Researcher: Which surface of the target, an SCP2 domain-containing protein from Actinomycetota, does this antibody Fv cover?

Target: MANFLTDEWFDAMIERAAGTIASPVITMTLQQTVTTDSTVVWHTIIAGGTVQIVRGEAATADVRLVTNLATAKGINDGTVSAQRAFLDGELQIGGDLNALMAAREALAGLTLFTP

Starting antibody: VH: QVQLVQSGAEMKKPGSSVKVSCKASGGTLSYYAVDWVRQAPGQGLEWMGGIFVFFGAAKYAEKFQGRLTITADRATNTAYMELSSLRFEDTAIYYCARGVSKFYPNSAMAYWGQGTLVTVSS VL: DIVMTQSPLSLPVTPGEPASISCRSNQSLKGFDGRNYLNWYLQRPGQSPQVLIYFASRRFPGVPDRFSGSGSGTDFTLKISRVEAEDVGVYYCMQSPQYPRTFGPGTKVDIK

Computed backbone of the complex, before any changes:
């Protein structure tokens, strides 16, 4: 199992996203940011029936998620609920939330907040 | 362009409840936080609670826990507060406000309703 | 709970002169995204509050550029470079990185 947010972890996530089939009518970009000393950013593009993870900031995003490293680690290892983190202010998510809901199946296992 | 219009003034007796509505036009509440703030005569602003409308997730200041309920109806673009077990010190103007940005739901309260005077007297 | 203080609580001003209001918190207002979640409001007599500044220094659209905000962490300042008669009212700071949201006590700005 690759350690969270390492190059190996991202390689695995990029491969997993490439293997995901999405509805061709769903189009959205989700940006995820984990704040650390060097801050880690990546985005997920759903378009044309495919899912793609790209490291770095998106030019535009429909939905943005921001959290801290401790919270992100806890969500990733299952010790922290994303919904509780949101309610407690340890995770921010906002934007076109209807687009997020429409994309929830394609995003499963690819995001720190599954609605 | 976003306008918040609140329900009218209320005269209430101690021990009763009041429900104040806050209807938005010119923009949706759905992706935003809506907060309720009150101001007693001659006093400053006091945050009572708020709701993140899309998820229906409400938070309350501790002093109002148990007697304040905040809800929203996305279909009618309206938020509500209900305060029960009213006391004389609950006499105040009650404001609703919507956030500035759907991307930063914990940022400023940008759009404010006109206020609703609630007077509690015997 | 985050406690907000303001100074001064009363500020008599002469139109045309600068004014400055201080706001302090007992905890950092930096969110984990590095932004300062400090907001400034003006309540003119008989009116609802209106937002002036958010993220410590960003003016809300339509707010005149004579209003500026600065500061970071626990110490923040609102400045009015040249006070106008319409600037009379009560100025509140508010923190928003944490629930419950809390306001400062207000600074009443009046013409001398």

Modeller: The heavy chain covers a largely hydrophobic patch around the target's F86, L97 and M101, and the light chain meets the strands carrying V66 and Q92. All structures and outcomes here are predictions, untested by experiment. Antibody residues are marked heavy or light and numbered sequentially along each chain; unmarked residues are the target's. Each round starts from the parent sequence, the best design so far.

Researcher: The first round makes heavy F54→Y, heavy N106→F and light D33→A. Heavy F54 rests on L97, N98 and M101, while the other two only graze the target. Could this cost some grip?

Modeller: Yes, the predicted grip loosens greatly, and no reliable pose emerges. A hydroxyl may be unwelcome beside L97 and M101, but the changes aren't separated.

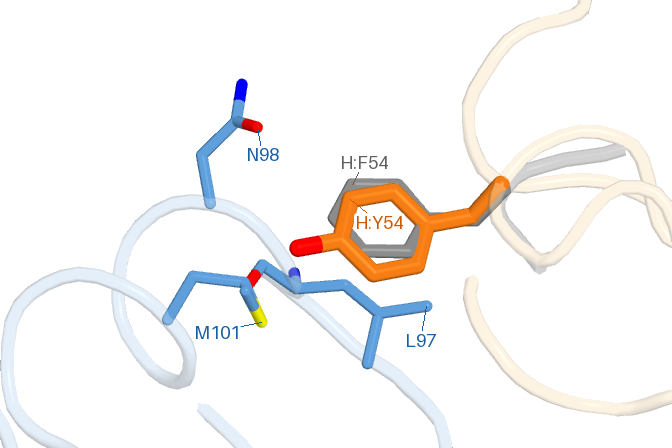
Heavy F54→Y overlaid on the parent pose, with the old side chain gray, the new one orange and target L97, N98 and M101 blue. Each close-up shows one of several predicted models, with close polar atoms joined by dashes; a bond that most other predictions lack is treated as absent in the text.

Researcher: Heavy F103 lies against R64, G94 and G95, and heavy Y104 brushes Q92. With heavy F103→N and Y104→T, would binding remain the same?

Modeller: No, predicted binding increases greatly, and both changes enter the parent sequence. Heavy N103 hydrogen-bonds to the backbone of I93 and G95 and touches L97, while heavy T104 makes no lasting contact. Heavy P105 gains F86 and L87, and heavy A57 gains Q83, though heavy Y31 loses D96 and L97. The amide probably satisfies exposed backbone as a phenyl ring cannot, but either change could contribute.

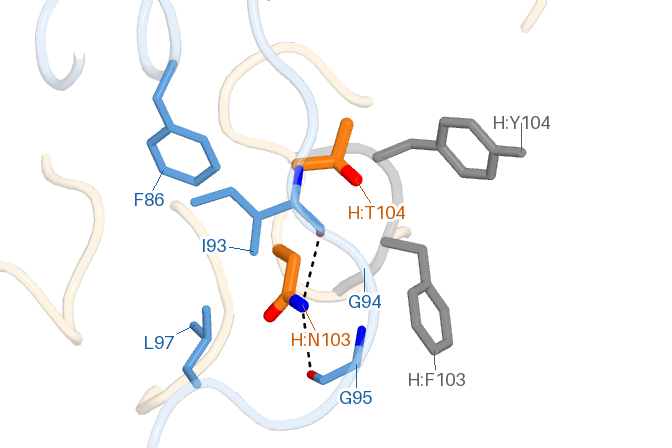
Heavy F103→N and Y104→T near target I93, G95 and L97, with the old binder overlaid on the new pose.

Researcher: How's binding affected by heavy F52→L, heavy F55→W and light R101→V? Heavy F52 contacts F86 and L97, heavy F55 meets F86, F113 and P115, and light R101 skims L87.

Modeller: Very negatively, in the prediction, with no dependable pose. Shrinking one ring position while enlarging the other may spoil the fit around F86.

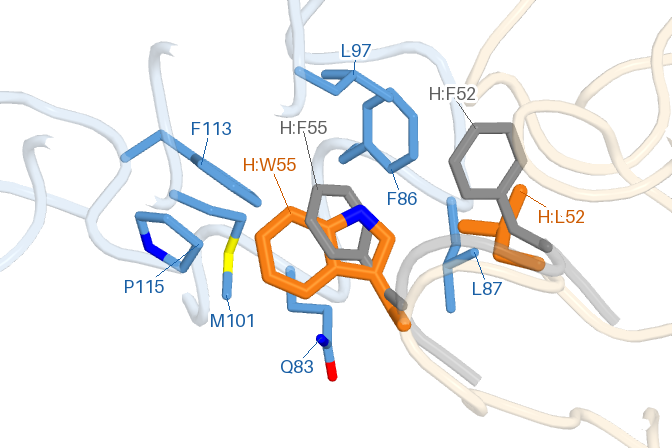
Heavy F55→W and F52→L overlaid on the parent pose near target F86, L97 and F113.

Researcher: Heavy Y31→D and F55→Y replace a hydrogen-bond partner of N98 and that same ring on F86. Does this variant bind more tightly or more loosely?

Modeller: Far more loosely, as modelled, and its placement is uncertain. Both changes add polarity near hydrophobic surface, where shedding water could be costly.

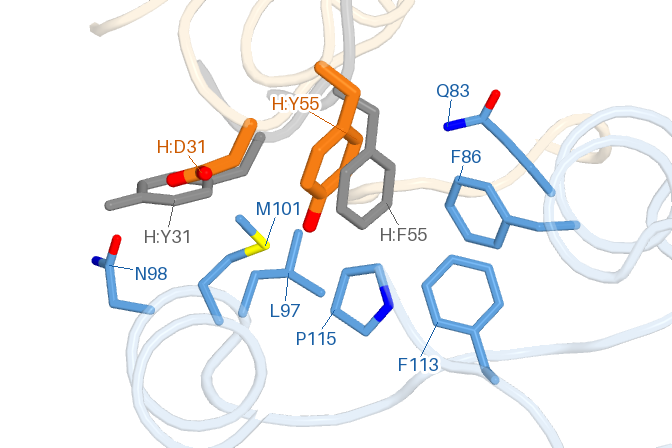
Heavy F55→Y and Y31→D overlaid on the parent pose near target F86, N98 and F113.

Researcher: Take heavy F52→E, F54→W and K59→N. The two rings share L97, and the lysine touches L87 near the like-charged R84. Would skipping this variant mean missing a better binder?

Modeller: No, expected binding declines steeply, without a trustworthy pose. Any relief of repulsion is perhaps outweighed by a carboxylate facing F86 and L97, or by tryptophan's bulk.

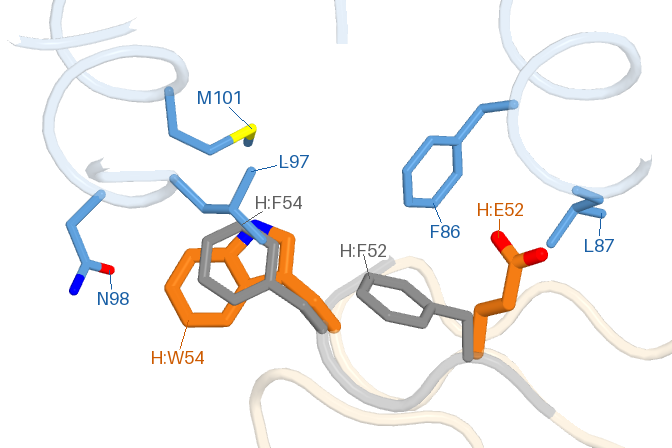
Heavy F54→W and F52→E overlaid on the parent pose near target F86, L97 and M101.

Researcher: Heavy Y31→N, heavy F55→L and light D33→L alter residues that respectively bond to N98, cover F86, F113 and P115, and bond to Q92. Could the grip suffer?

Modeller: Yes, the computed grip is much looser. Both hydrogen bonds disappear, heavy L55 keeps only F86, and heavy N103 loses its bond to I93. Leucine seems too small to span the ring's patch, though the lost bonds may matter as much.

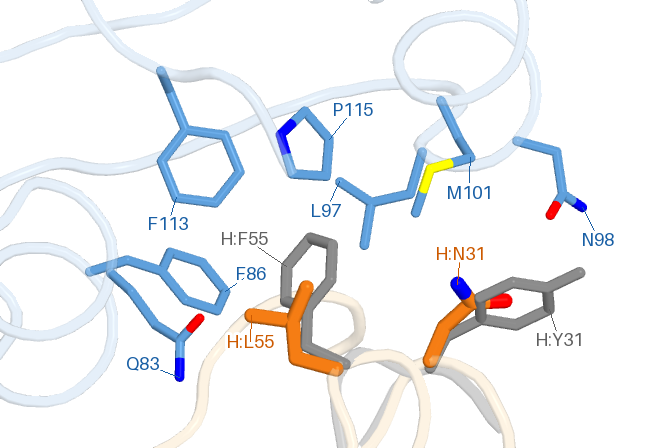
Heavy F55→L and Y31→N near target F86, N98, F113 and P115.

Researcher: Heavy N103 holds the backbone of I93 and G95, and heavy P105 sits against F86 and L87. If heavy N103→L and P105→K were the only differences, would binding stay the same?

Modeller: No, it is predicted to fall sharply, with no clear pose. Leucine's side chain cannot hydrogen-bond, and lysine puts charge and flexibility where a rigid, nonpolar ring sat. Either could be responsible.

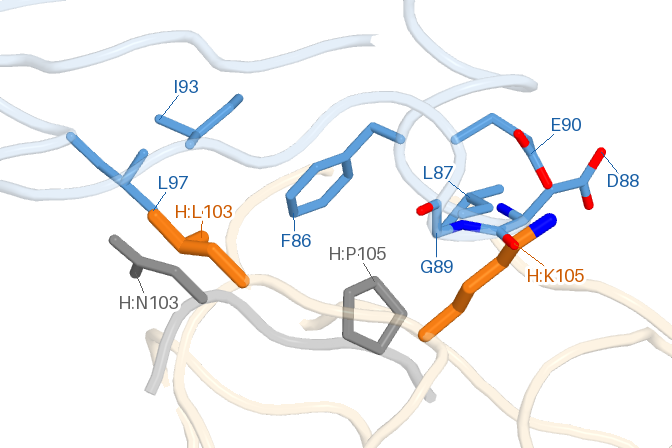
Heavy N103→L and P105→K overlaid on the parent pose near target F86, L87 and I93.

Researcher: How's binding affected by heavy S30→R, G56→D and A58→T? None of the old residues has a steady target contact.

Modeller: Positively, by prediction, and all three are carried forward. Heavy R30 hydrogen-bonds to N98, heavy T58 grazes L87, and heavy D56 makes no stable contact. Heavy F55 gains M101, while heavy K59 leaves L87. Arginine's longer reach plausibly helps, though its effect isn't isolated.

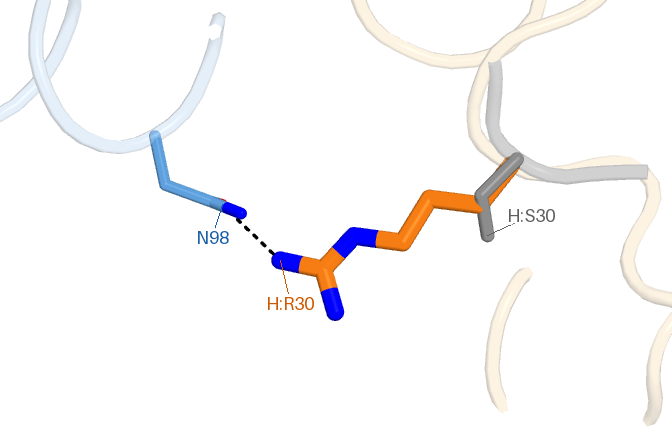
Heavy S30→R beside target N98.

Researcher: Heavy F54→Y, F55→R and N103→D replace two rings on L97 and M101 and the amide bonded to I93 and G95. Is binding tighter or looser?

Modeller: Much looser in the model, with no settled pose. Arginine would bring charge into a hydrophobic patch, and aspartate lacks asparagine's hydrogen-bond donor, so both are plausible causes.

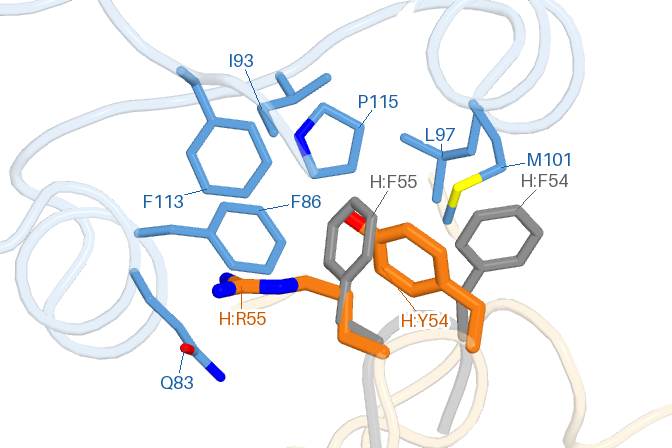
Heavy F55→R and F54→Y overlaid on the parent pose near target F86, L97 and M101.

Researcher: Consider heavy F54→Y with light F32→S and Y37→P. Heavy F54 touches L97, N98 and M101, light F32 spans V66, T67, N68, E90 and Q92, and light Y37 bonds to Q92. Would leaving this out forfeit a better binder?

Modeller: No, predicted binding drops heavily, and the pose is unresolved. Serine probably cannot cover the ring's footprint, and proline both removes a hydroxyl and may distort the loop.

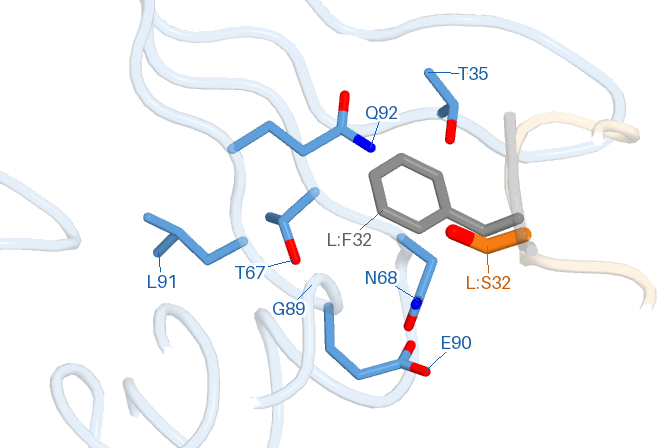
Light F32→S overlaid on the parent pose near target T67, N68, E90 and Q92.

Researcher: Heavy R30 and heavy Y31 hydrogen-bond to N98, as light Y37 does to Q92. Could heavy R30→P, heavy Y31→F and light Y37→D cost some grip?

Modeller: Yes, the modelled grip weakens greatly. Heavy P30 and light D37 have no steady contact, heavy F31 leans on L97, and heavy F55 loses I93. The added packing apparently cannot replace the bonds to the target's amides.

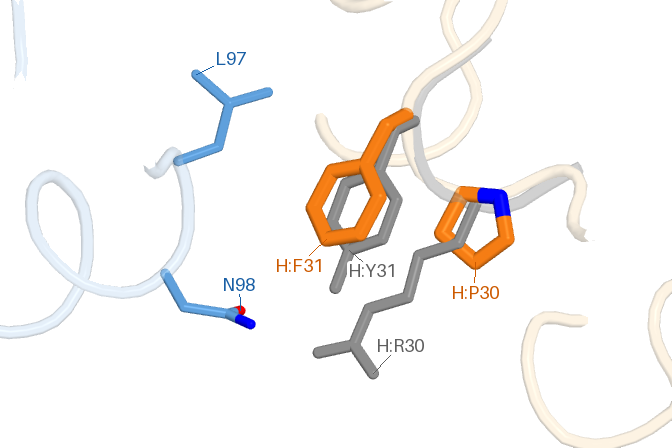
Heavy Y31→F and R30→P near target L97 and N98.

Researcher: Heavy F52→W, N103→A and N106→F replace the ring on F86 and L97, the backbone-binding amide, and a residue skimming L87, D88 and G89. Would binding be unchanged?

Modeller: No, a large decrease is predicted, with no reliable placement. Alanine cannot make the amide's bonds, and the larger side chains may crowd the interface.

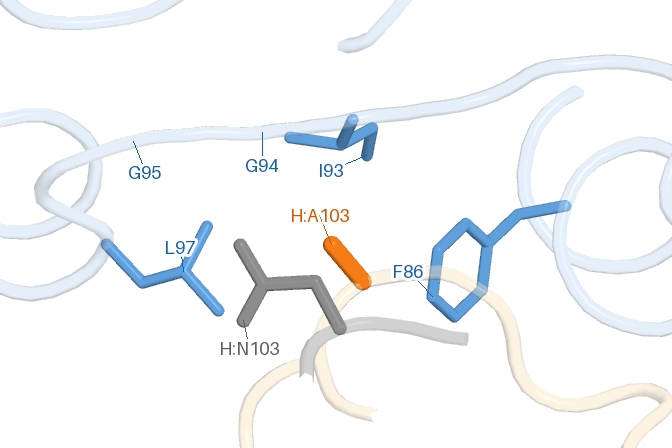
Heavy N103→A near target I93, G94, G95 and L97.

Researcher: What do heavy R30→Y, light F32→L and light Y99→R do to binding? The arginine bonds to N98, the phenylalanine covers the V66 and Q92 strands, and the tyrosine touches D88 and bonds to L87's backbone.

Modeller: They lower predicted binding severely. Heavy Y30 merely brushes N98, light L32 misses N68 and E90, and light R99 keeps L87 but loses D88. The bonds from heavy N103 to I93 and light D33 to Q92 also go, suggesting that several losses add up.

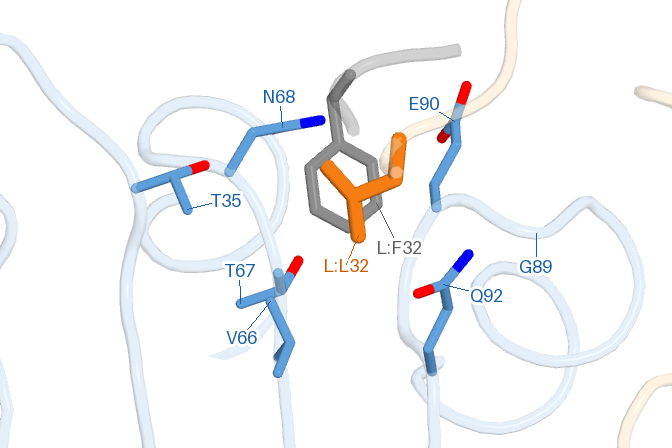
Light F32→L near target V66, N68, E90 and Q92.

Researcher: Heavy F55 contacts F86, I93, L97, M101, F113 and P115, and light F32 lies across those same strands. Would heavy F55→M with light F32→M bind more tightly or more loosely?

Modeller: Far more loosely, the prediction says. Heavy M55 retains only F86 and F113, and light M32 loses N68. Hydrophobicity alone seems insufficient, since a flexible chain offers less surface than a flat ring.

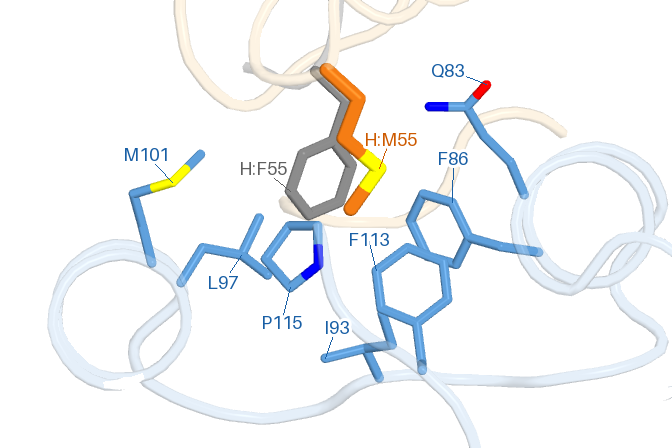
Heavy F55→M near target F86, L97, M101 and F113.

Researcher: Next are heavy A57→L, light Q98→K and light Y99→H. The alanine touches Q83 and L87, the glutamine has no steady partner, and the tyrosine holds L87 and D88. Would skipping this variant mean missing a better binder?

Modeller: Yes, it is predicted to bind better, and all three join the parent sequence. Light K98 forms a salt bridge with E90, light H99 trades the L87 backbone bond for one to D88, and heavy L57 keeps alanine's partners. Complementing the acidic pair is a likely reason, though no change can take sole credit.

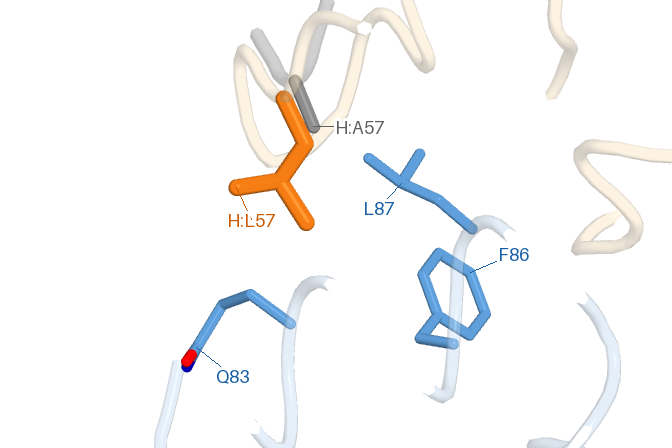
Heavy A57→L near target Q83, F86 and L87.

Researcher: Heavy F54→Y, F55→Y and L57→E alter both rings over L97 and M101 and the leucine against Q83 and L87. Could they loosen the grip?

Modeller: Yes, the expected grip is far weaker, with no credible pose. Burying hydroxyls and a carboxylate against mostly nonpolar surface is probably expensive.

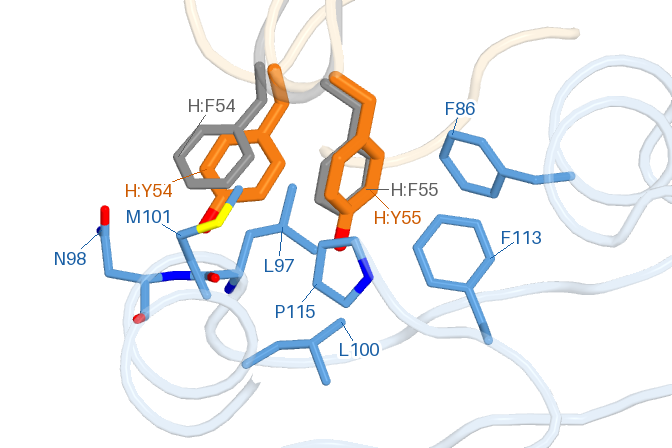
Heavy F55→Y and F54→Y overlaid on the parent pose near target F86, L97 and M101.

Researcher: Heavy L57→A and N103→F restore the starting residues at the Q83 and L87 contact and the I93 and G95 backbone site. Would binding remain the same?

Modeller: No, predicted binding decreases. Heavy A57 keeps both partners, while heavy F103 rests on G94 and L97 without the backbone bonds. Heavy Y31 also swaps its N98 bond for contact with L97. This supports a role for the amide, although the smaller alanine may contribute.

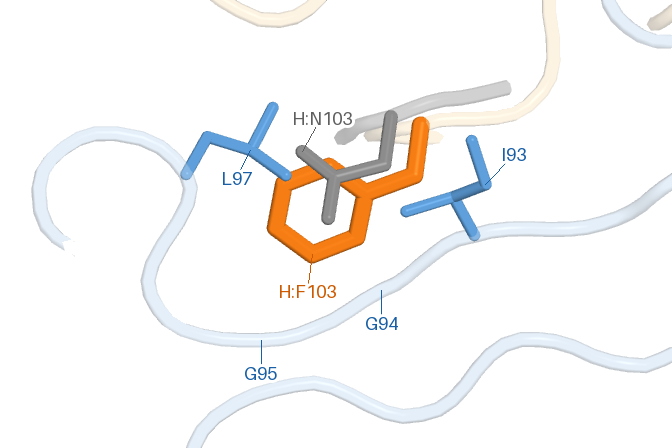
Heavy N103→F near target I93, G94, G95 and L97.

Researcher: Which design comes out best overall?

Modeller: The one from round fifteen, predicted to bind far better than the start. It carries heavy S30→R, G56→D, A57→L, A58→T, F103→N and Y104→T, with light Q98→K and Y99→H.

Final antibody: VH: QVQLVQSGAEMKKPGSSVKVSCKASGGTLRYYAVDWVRQAPGQGLEWMGGIFVFFDLTKYAEKFQGRLTITADRATNTAYMELSSLRFEDTAIYYCARGVSKNTPNSAMAYWGQGTLVTVSS VL: DIVMTQSPLSLPVTPGEPASISCRSNQSLKGFDGRNYLNWYLQRPGQSPQVLIYFASRRFPGVPDRFSGSGSGTDFTLKISRVEAEDVGVYYCMQSPKHPRTFGPGTKVDIK

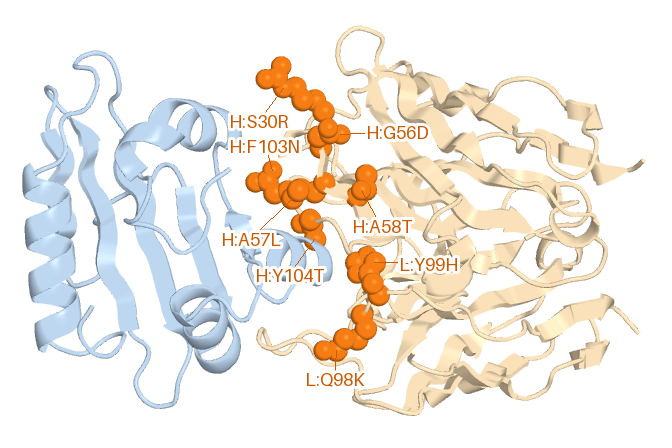
The final complex, with the target pale blue, the binder pale orange and side chains that differ from the start as orange spheres.

Researcher: What does this target want from a binder?

Modeller: The predictions favor phenylalanines at heavy 52, 54 and 55 over the F86, L97 and M101 patch, and another at light 32 across the strands. They favor asparagine at heavy 103 for the backbone of I93 and G95, and nonpolar heavy L57 and heavy P105 beside L87. Around that core, they favor polar partners: heavy R30 and heavy Y31 for N98, light D33 and light Y37 for Q92, light K98 for E90, and light H99 for D88.

Because the changes came in groups, each preference is an inference. Taken together, the predictions argue against resizing the core rings, adding hydroxyls or charges over the hydrophobic patch, or giving up the hydrogen bonds to I93, G95, N98 and Q92.